Biochemist: A lone histidine sits among the leucines on one helical face of our target, GL15414 from Neoptera. The target sequence, possibly just one domain of the protein, is MQKVEQEIELRKKTEALLVETQRNLENEQKAKEDNRALLERISELEKSHASLDFELKAAQGRYQQEVKAHQETEKSRLVSREEANLQCVL

The starting design, an 87-residue minibinder, is SEEERLARRLARHFREIQELIGELVRAMRRAGVSEEGRERIRRLRRAFRRAHRRFASAENIEEMVEALEAARRVLRSFRRLFVEELS

Backbone model:
């Protein structure tokens, strides 16, 4: 009677330990999968930043061309005005 | 306008960095980090808060880009710390 009760209790403790161990292993595997997914998301974000960087450089180039065109127009307008003024002095 | 479209894209990227940093910090805290790792996390979080303030106060696209680049550097440092502490 006492020996049988001790064997039943040991079996219950062993089974409980096995269940806990399996749960811990499952949690560890999920954590590893989550960590991999997080690193992949960071890699994808860096790729999308490269695309954005290309677009920003293109927009900057268009802006610089617009600034240069305005400067050339303003320079031409000032030169024409100076030429007209010189003719009047004479 | 093109500037408004670029600003929205920059803001989206900034929010994505913020989210990823948060997830990295949570993952490291769940796994347990060294004393040195905790101090590094604090320094990097301060650096990210500075980049966020720069982005929020930016008055033009160039300032937004500079703040975003600062945030990207912080994210790379967090990723490096994450790999070191968990691998």
């Amino acid at each position: 009677m006492q020996k049988v009760e001790q064997e039943i209790e040991l079996r219950k403790k062993t089974e409980a330990l096995l269940v806990e161990t399996q749960r811990n292993l499952e949690n560890e595997q999920k954590a590893k999968e989550d960590n991999r997914a997080l690193l992949e998301r960071i890699s994808e974000l860096e790729k999308s930043h490269a695309s954005l960087d290309f677009e920003l450089k293109a927009a900057q180039g268009r802006y610089q061309q617009e600034v240069k065109a305005h400067q050339e127009t303003e320079k031409s307008r000032l030169v024409s005005r100076e030429e007209a003024n010189l003719q009047c002095v004479l | 306008s093109e500037e408004e479209r670029l600003a929205r894209r920059l803001a989206r990227h900034f929010r994505e960095i913020q989210e990823l940093i948060g997830e990295l910090v949570r993952a490291m805290r769940r796994a347990g980090v060294s004393e040195e790792g905790r101090e590094r996390i604090r320094r990097l979080r301060r650096a990210f808060r500075r980049a966020h303030r720069r982005f929020a106060s930016a008055e033009n696209i160039e300032e937004m880009v500079e703040a975003l680049e600062a945030a990207r550097r912080v994210l790379r440092s967090f990723r490096r710390l994450f790999v070191e502490e968990l691998s």

How do they meet?

Structural biologist: Every structure and outcome here is a computed prediction, untested by experiment. The binder lays its first and third helices along a hydrophobic stripe formed by target Leu38, Leu39, Ile42, Leu45, Leu52 and Leu56. That histidine, His49, interrupts the stripe, and the target's Arg41, Glu46 and Glu55 flank it.

Biochemist: Call the best design so far the template. The first step mutates the binder with Leu75Asp. What happens?

Structural biologist: Leu75, on the third helix, only grazes target Ile42 and Leu45. Predicted affinity falls, and the binder has no reliable placement. A carboxylate is probably costly to shield from water beside those hydrophobic side chains.

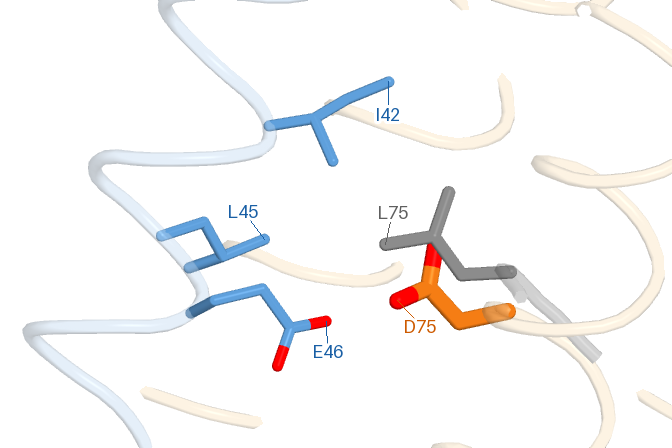
Leu75Asp near target Ile42, Leu45 and Glu46, with the old side chain gray, the new one orange and target residues blue. These views use one predicted model apiece and draw its polar contacts as dashes; the discussion ignores those that don't recur across predictions.

Biochemist: What about Arg72Leu with Leu86Asp?

Structural biologist: Both lie on the third helix. Arg72 rests against target His49 and hydrogen-bonds to it, while Leu86 brushes target Asn35. The pair lowers predicted affinity and leaves the docking uncertain. Leucine may fit the histidine poorly, or aspartate may weaken the helix end.

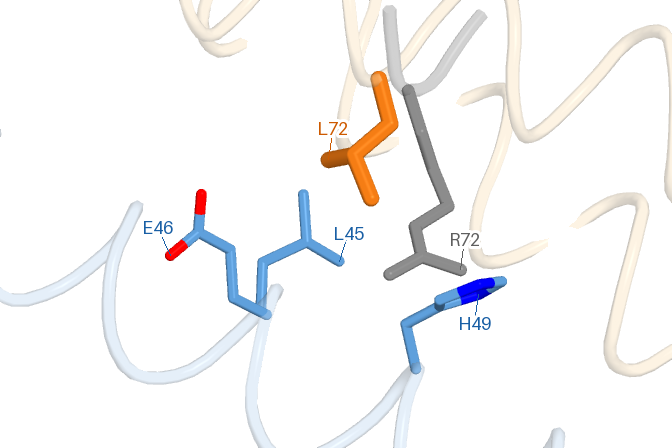
Arg72Leu beside target Leu45, Glu46 and His49.

Biochemist: And Ile17Leu with Arg72Lys?

Structural biologist: Ile17, on the first helix, just reaches target Leu45, and Arg72 holds target His49. Predicted affinity falls, with no trustworthy arrangement to inspect. Lysine keeps the charge but lacks arginine's flat end, which may matter against a ring, although Leu17 could also be responsible.

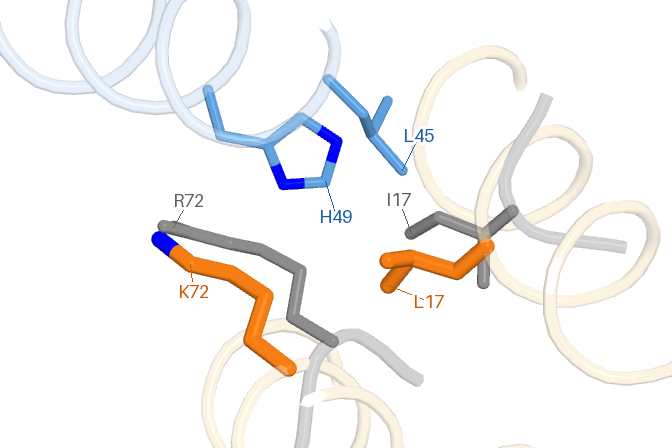
Arg72Lys and Ile17Leu with target Leu45 and His49.

Biochemist: What does Glu59Arg do?

Structural biologist: Glu59 sits in a binder loop with no lasting target contact. Predicted affinity rises, and this becomes the template. Arg59 finds no steady partner on the target either, though binder Leu68 now leans on target His49. The effect may be indirect; the contacts don't establish a cause.

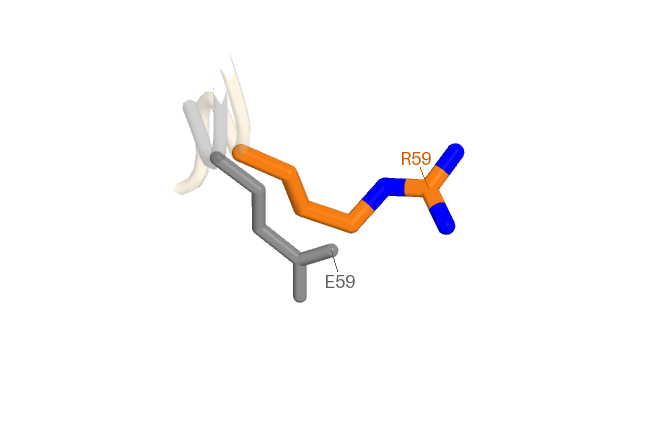
Glu59Arg, with no target residue near enough to draw.

Biochemist: How does His13Asn fare alongside Phe82His?

Structural biologist: His13, on the first helix, touches target Leu45 and hydrogen-bonds to target Ser48 and His49. Phe82, on the third, covers target Asn35, Leu38 and Leu39. There is a steep fall in predicted affinity, and no dependable binding mode. A more polar ring probably suits those leucines poorly, but this step cannot separate the mutations.

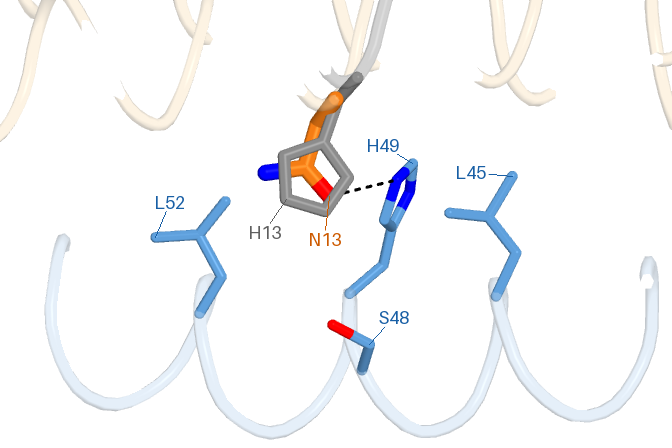
His13Asn among target Leu45, Ser48, His49 and Leu52.

Biochemist: And Glu16Phe?

Structural biologist: Glu16, on the first helix, lies against target Leu45. Predicted affinity is about level, so the template stays. Phenylalanine meets the same leucine and nothing else, suggesting that extra hydrophobic surface has little to cover here.

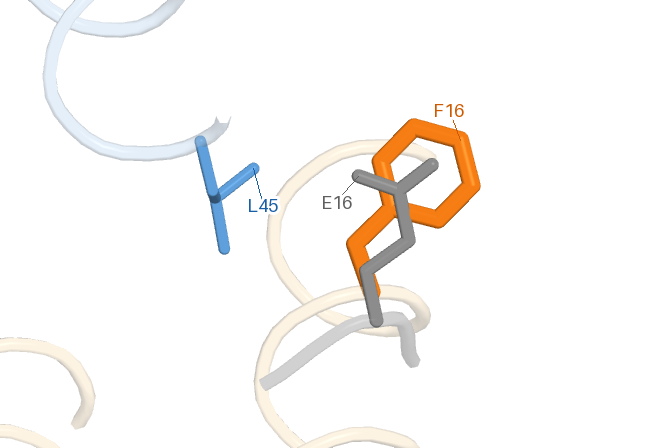
Glu16Phe next to target Leu45.

Biochemist: The next step combines Arg9Tyr, Ile17Lys and Phe82Lys. What follows?

Structural biologist: Arg9, on the first helix, forms a salt bridge with target Glu55. Ile17 skims target Leu45, and Phe82 covers target Asn35, Leu38 and Leu39. Predicted affinity falls sharply, and the complex is too uncertain to read. Losing a salt bridge and putting lysines beside the hydrophobic stripe could each contribute.

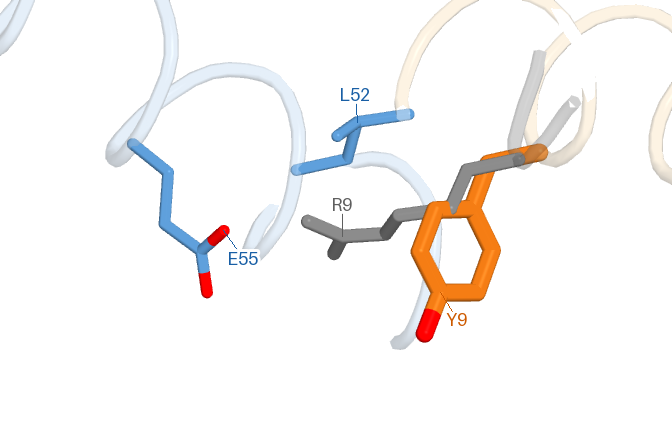
Arg9Tyr near target Leu52 and Glu55, with the variant laid onto the earlier design's pose.

Biochemist: What comes of Arg72Phe with Ser87Met?

Structural biologist: In this template, Arg72 contacts target His49 and forms salt bridges with target Glu46 and Asp53. Ser87, the binder's last residue, has no regular partner. Predicted affinity rises, and both mutations are carried forward. Phe72 settles against target Leu45, Glu46 and His49, while Met87 reaches target Leu39. The added nonpolar packing seems to outweigh the lost salt bridges, though neither mutation can claim the gain alone.

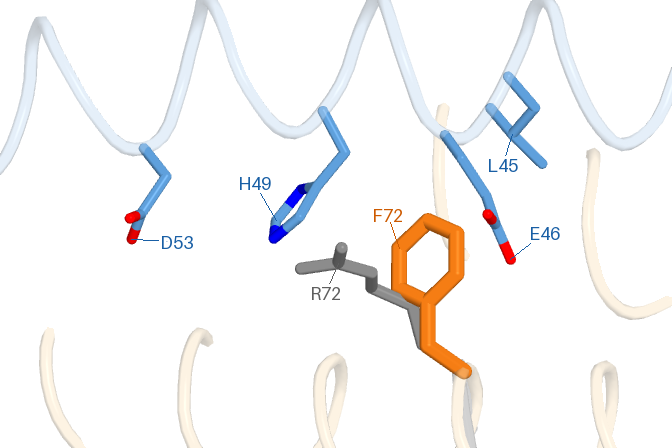
Arg72Phe with target Leu45, Glu46, His49 and Asp53.

Biochemist: How about Leu24Phe and Leu68Met?

Structural biologist: Leu24, on the first helix, nestles against target Leu38 and Ile42; Leu68, on the third, meets target His49. Together the mutations bring a large fall in predicted affinity, with no convincing placement. The ring may be too bulky for that spot, or flexible methionine may support the histidine less well.

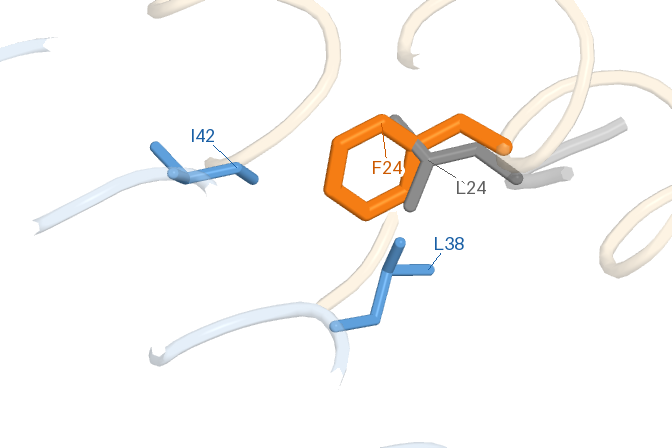
Leu24Phe beside target Leu38 and Ile42.

Biochemist: And Leu20Tyr with Glu62Tyr?

Structural biologist: Leu20, on the first helix, fits among target Arg41, Ile42 and Leu45. Glu62, early in the third, has no steady target contact. Predicted affinity falls a long way, and the binder's position becomes unclear. I suspect tyrosine's bulk and hydroxyl disturb the fit at 20, but the mutation at 62 may contribute.

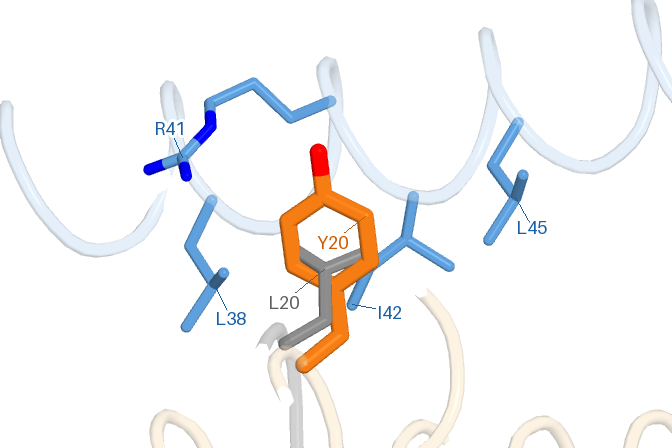
Leu20Tyr among target Leu38, Arg41, Ile42 and Leu45.

Biochemist: What does Leu68Glu do?

Structural biologist: Leu68 leans on target His49. Predicted affinity hardly moves, and the template keeps leucine. Glu68 hydrogen-bonds to that histidine, while binder His13 and Glu69 lose their bonds to it. Elsewhere, binder Glu2 and Arg5 gain salt bridges to target Arg62 and Glu55, respectively, and binder Val65 meets target Leu56. The gains and losses may cancel.

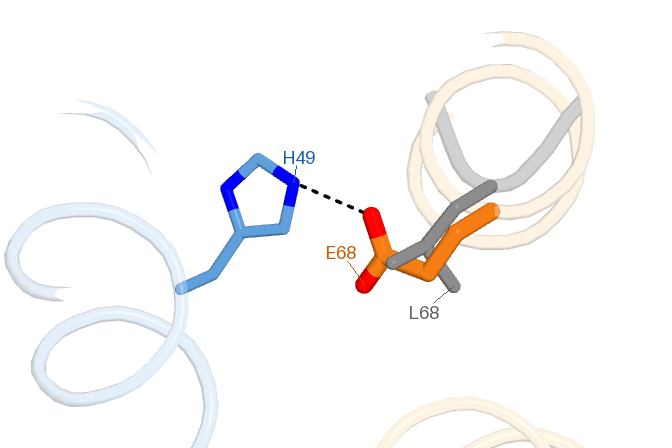
Leu68Glu next to target His49.

Biochemist: And its neighbour, Glu69Arg?

Structural biologist: Glu69 hydrogen-bonds to target His49 but lies near the like charge of target Asp53. Predicted affinity is essentially unchanged, as is the template. Arg69 forms a salt bridge with that aspartate yet approaches target Lys57, apparently trading one repulsion for another. Neither it nor binder His13 now hydrogen-bonds to the target histidine.

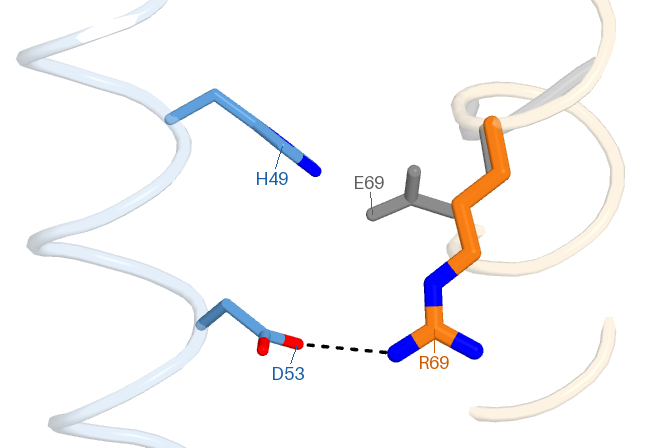
Glu69Arg near target His49 and Asp53.

Biochemist: What happens with Glu62Ile plus Phe82Tyr?

Structural biologist: Glu62 has no consistent target partner, while Phe82 lies over target Asn35, Leu38 and Leu39. Predicted affinity falls heavily, leaving no reliable complex. The added hydroxyl may be unwelcome against the leucines. However, both steps that replace Glu62 fare badly, so it could matter to the binder itself.

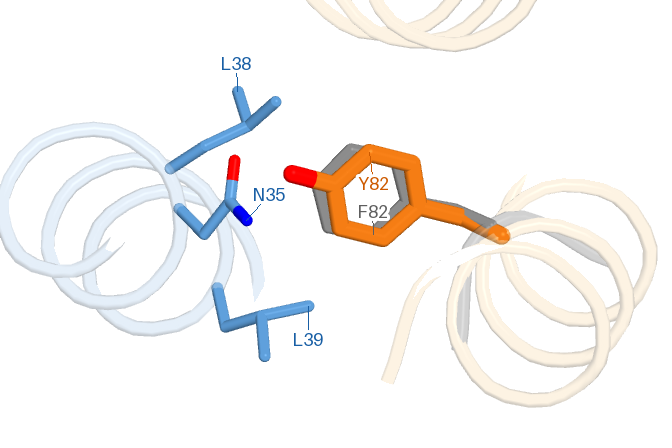
Phe82Tyr with target Asn35, Leu38 and Leu39.

Biochemist: And Arg79His?

Structural biologist: Arg79 stretches from the third helix across target Leu39 and Ile42. This mutation alone makes predicted affinity fall steeply, and the docking is unresolved. Arginine's long hydrocarbon stem probably supplies packing that a short, polar ring cannot reproduce.

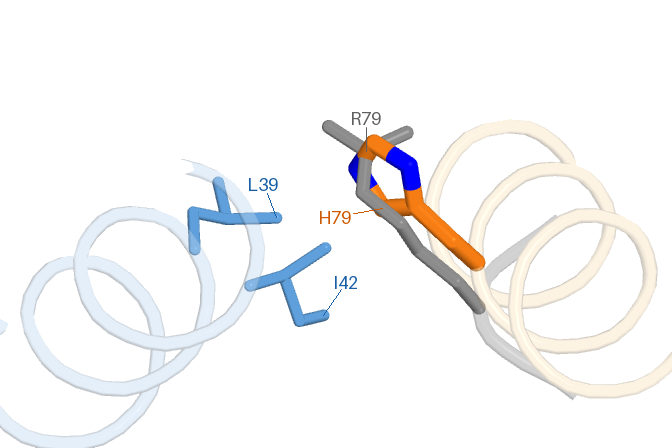
Arg79His beside target Leu39 and Ile42.

Biochemist: How do His13Leu, Phe72Arg and Met87Ile work out?

Structural biologist: His13 touches target Leu45 and Leu52 and hydrogen-bonds to target Ser48 and His49. Phe72 meets target Leu45, Glu46 and His49, and Met87 meets target Leu39. The fall in predicted affinity is large. Leu13 touches only the target histidine, and binder Glu69 loses its bond to that ring. Arg72 regains its earlier contacts, salt bridges included, and Ile87 keeps target Leu39. Losing hydrogen bonds at 13 and the ring at 72 are both plausible causes.

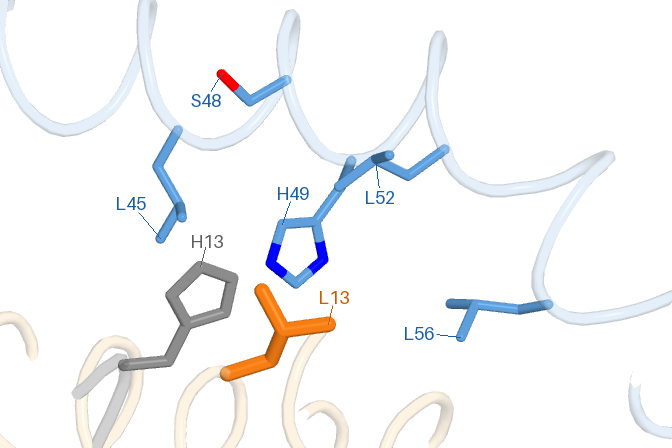
His13Leu among target Leu45, Ser48, His49, Leu52 and Leu56.

Biochemist: What about His13Asn, Val65Ala and Arg76Met?

Structural biologist: His13 starts with those same contacts. On the third helix, Val65 grazes target Leu56, and Arg76 forms a salt bridge with target Glu46. Predicted affinity rises, and all three enter the template. Asn13 keeps target Leu45 and the hydrogen bond to target Ser48, Ala65 still grazes its leucine, and Met76 lies along target Glu46. Binder Ile17 gains packing against target Leu45 as binder Phe72 loses it, and binder Leu75 leaves target Ile42. The gain may come from this shared repacking. Since asparagine is tolerated here, Phe82His looks the likelier culprit in their earlier pairing.

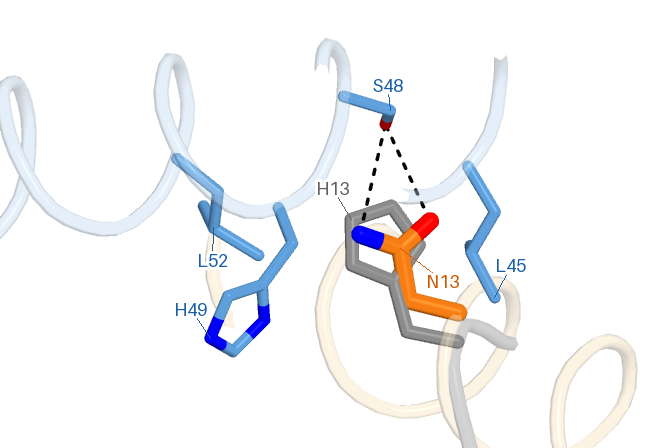
His13Asn with target Leu45, Ser48, His49 and Leu52.

Biochemist: And Leu10Ile with Glu66Arg?

Structural biologist: Leu10, on the first helix, touches target Leu52; Glu66, on the third, has no lasting target contact. Predicted affinity holds roughly steady, so neither is kept. Ile10 retains that leucine and, like binder Ile61, now reaches target Leu56. Extra contact at this end seems to add little.

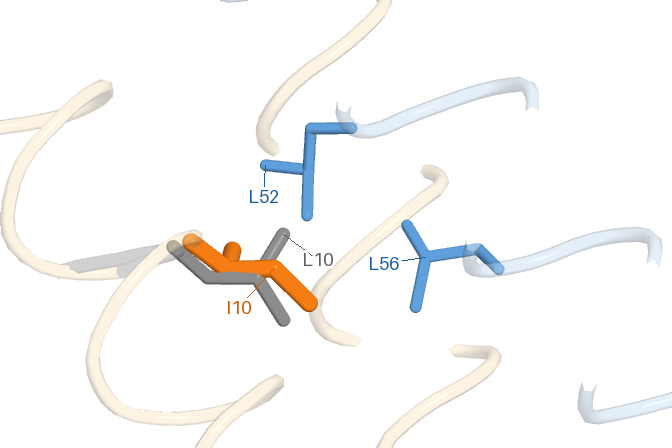
Leu10Ile near target Leu52 and Leu56.

Biochemist: What does Glu69Arg do on this template?

Structural biologist: Glu69 still hydrogen-bonds to target His49. There is no appreciable shift in predicted affinity, and glutamate stays. Arg69 pairs with target Asp53, and binder Leu10 reaches target Leu56. One polar interaction probably replaces another of similar worth.

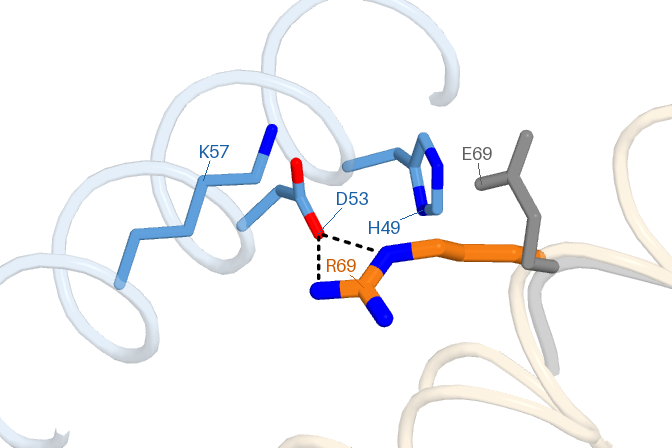
Glu69Arg with target His49, Asp53 and Lys57.

Biochemist: And Arg9Phe, Glu23Arg and Val83Thr together?

Structural biologist: Arg9 touches target Leu52 and pairs with target Glu55. Further along that helix, Glu23 touches target Leu38 and pairs with target Arg41. Val83, on the third helix, brushes target Leu39. Predicted affinity falls. Phe9 and Arg23 keep their leucine contacts but lose the salt bridges, and Arg23 faces the positive charge of target Arg41. Thr83 has no steady contact. Binder Asn13 and Glu16 lose their hold on the target, though binder Leu75 regains target Ile42. Disrupted charge pairing is a likely cause.

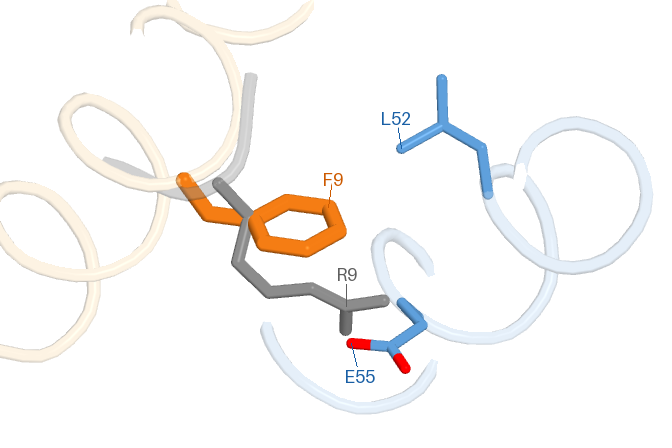
Arg9Phe near target Leu52 and Glu55, with the old binder laid onto the new pose.

Biochemist: Which design comes out best overall?

Structural biologist: The template carrying His13Asn, Glu59Arg, Val65Ala, Arg72Phe, Arg76Met and Ser87Met. Its predicted affinity is far above the starting design's, and its interface is modelled with moderate confidence. Its sequence is SEEERLARRLARNFREIQELIGELVRAMRRAGVSEEGRERIRRLRRAFRRAHRRFASARNIEEMAEALEAAFRVLMSFRRLFVEELM

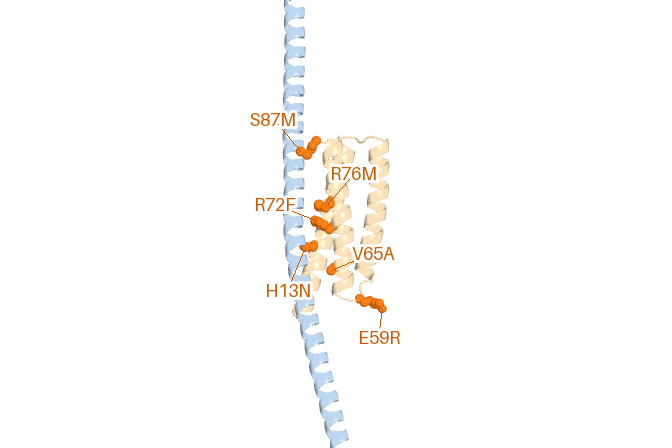
The whole final complex, with the target pale blue, the binder pale orange and side chains that differ from the start as orange spheres.

Biochemist: So what does this target want from a binder?

Structural biologist: The predictions favor close-fitting nonpolar cover for the target's stripe from Leu38 to Leu45, supplied by binder Leu20, Leu24, Phe82 and the long stem of Arg79, with Ile17 alongside. Of these, only Arg79 is mutated in isolation. Around target Glu46, Ser48 and His49, they favor a binder combining an aromatic ring at 72, methionine at 76 and a hydrogen-bonding side chain at 13. On the flanks, they favor keeping binder Arg9 opposite target Glu55 and binder Glu23 opposite target Arg41. Arginine at binder position 59 helps for no clear reason, while the replacements at 10, 16, 66 and 69, and glutamate at 68, change little.

The designs predicted to fare worse suggest what to avoid in the binder: charge beside the stripe at 17 or 75, bulky rings at 20 or 24, a shorter side chain at 79, a more polar one at 82, and a positive charge facing target Arg41.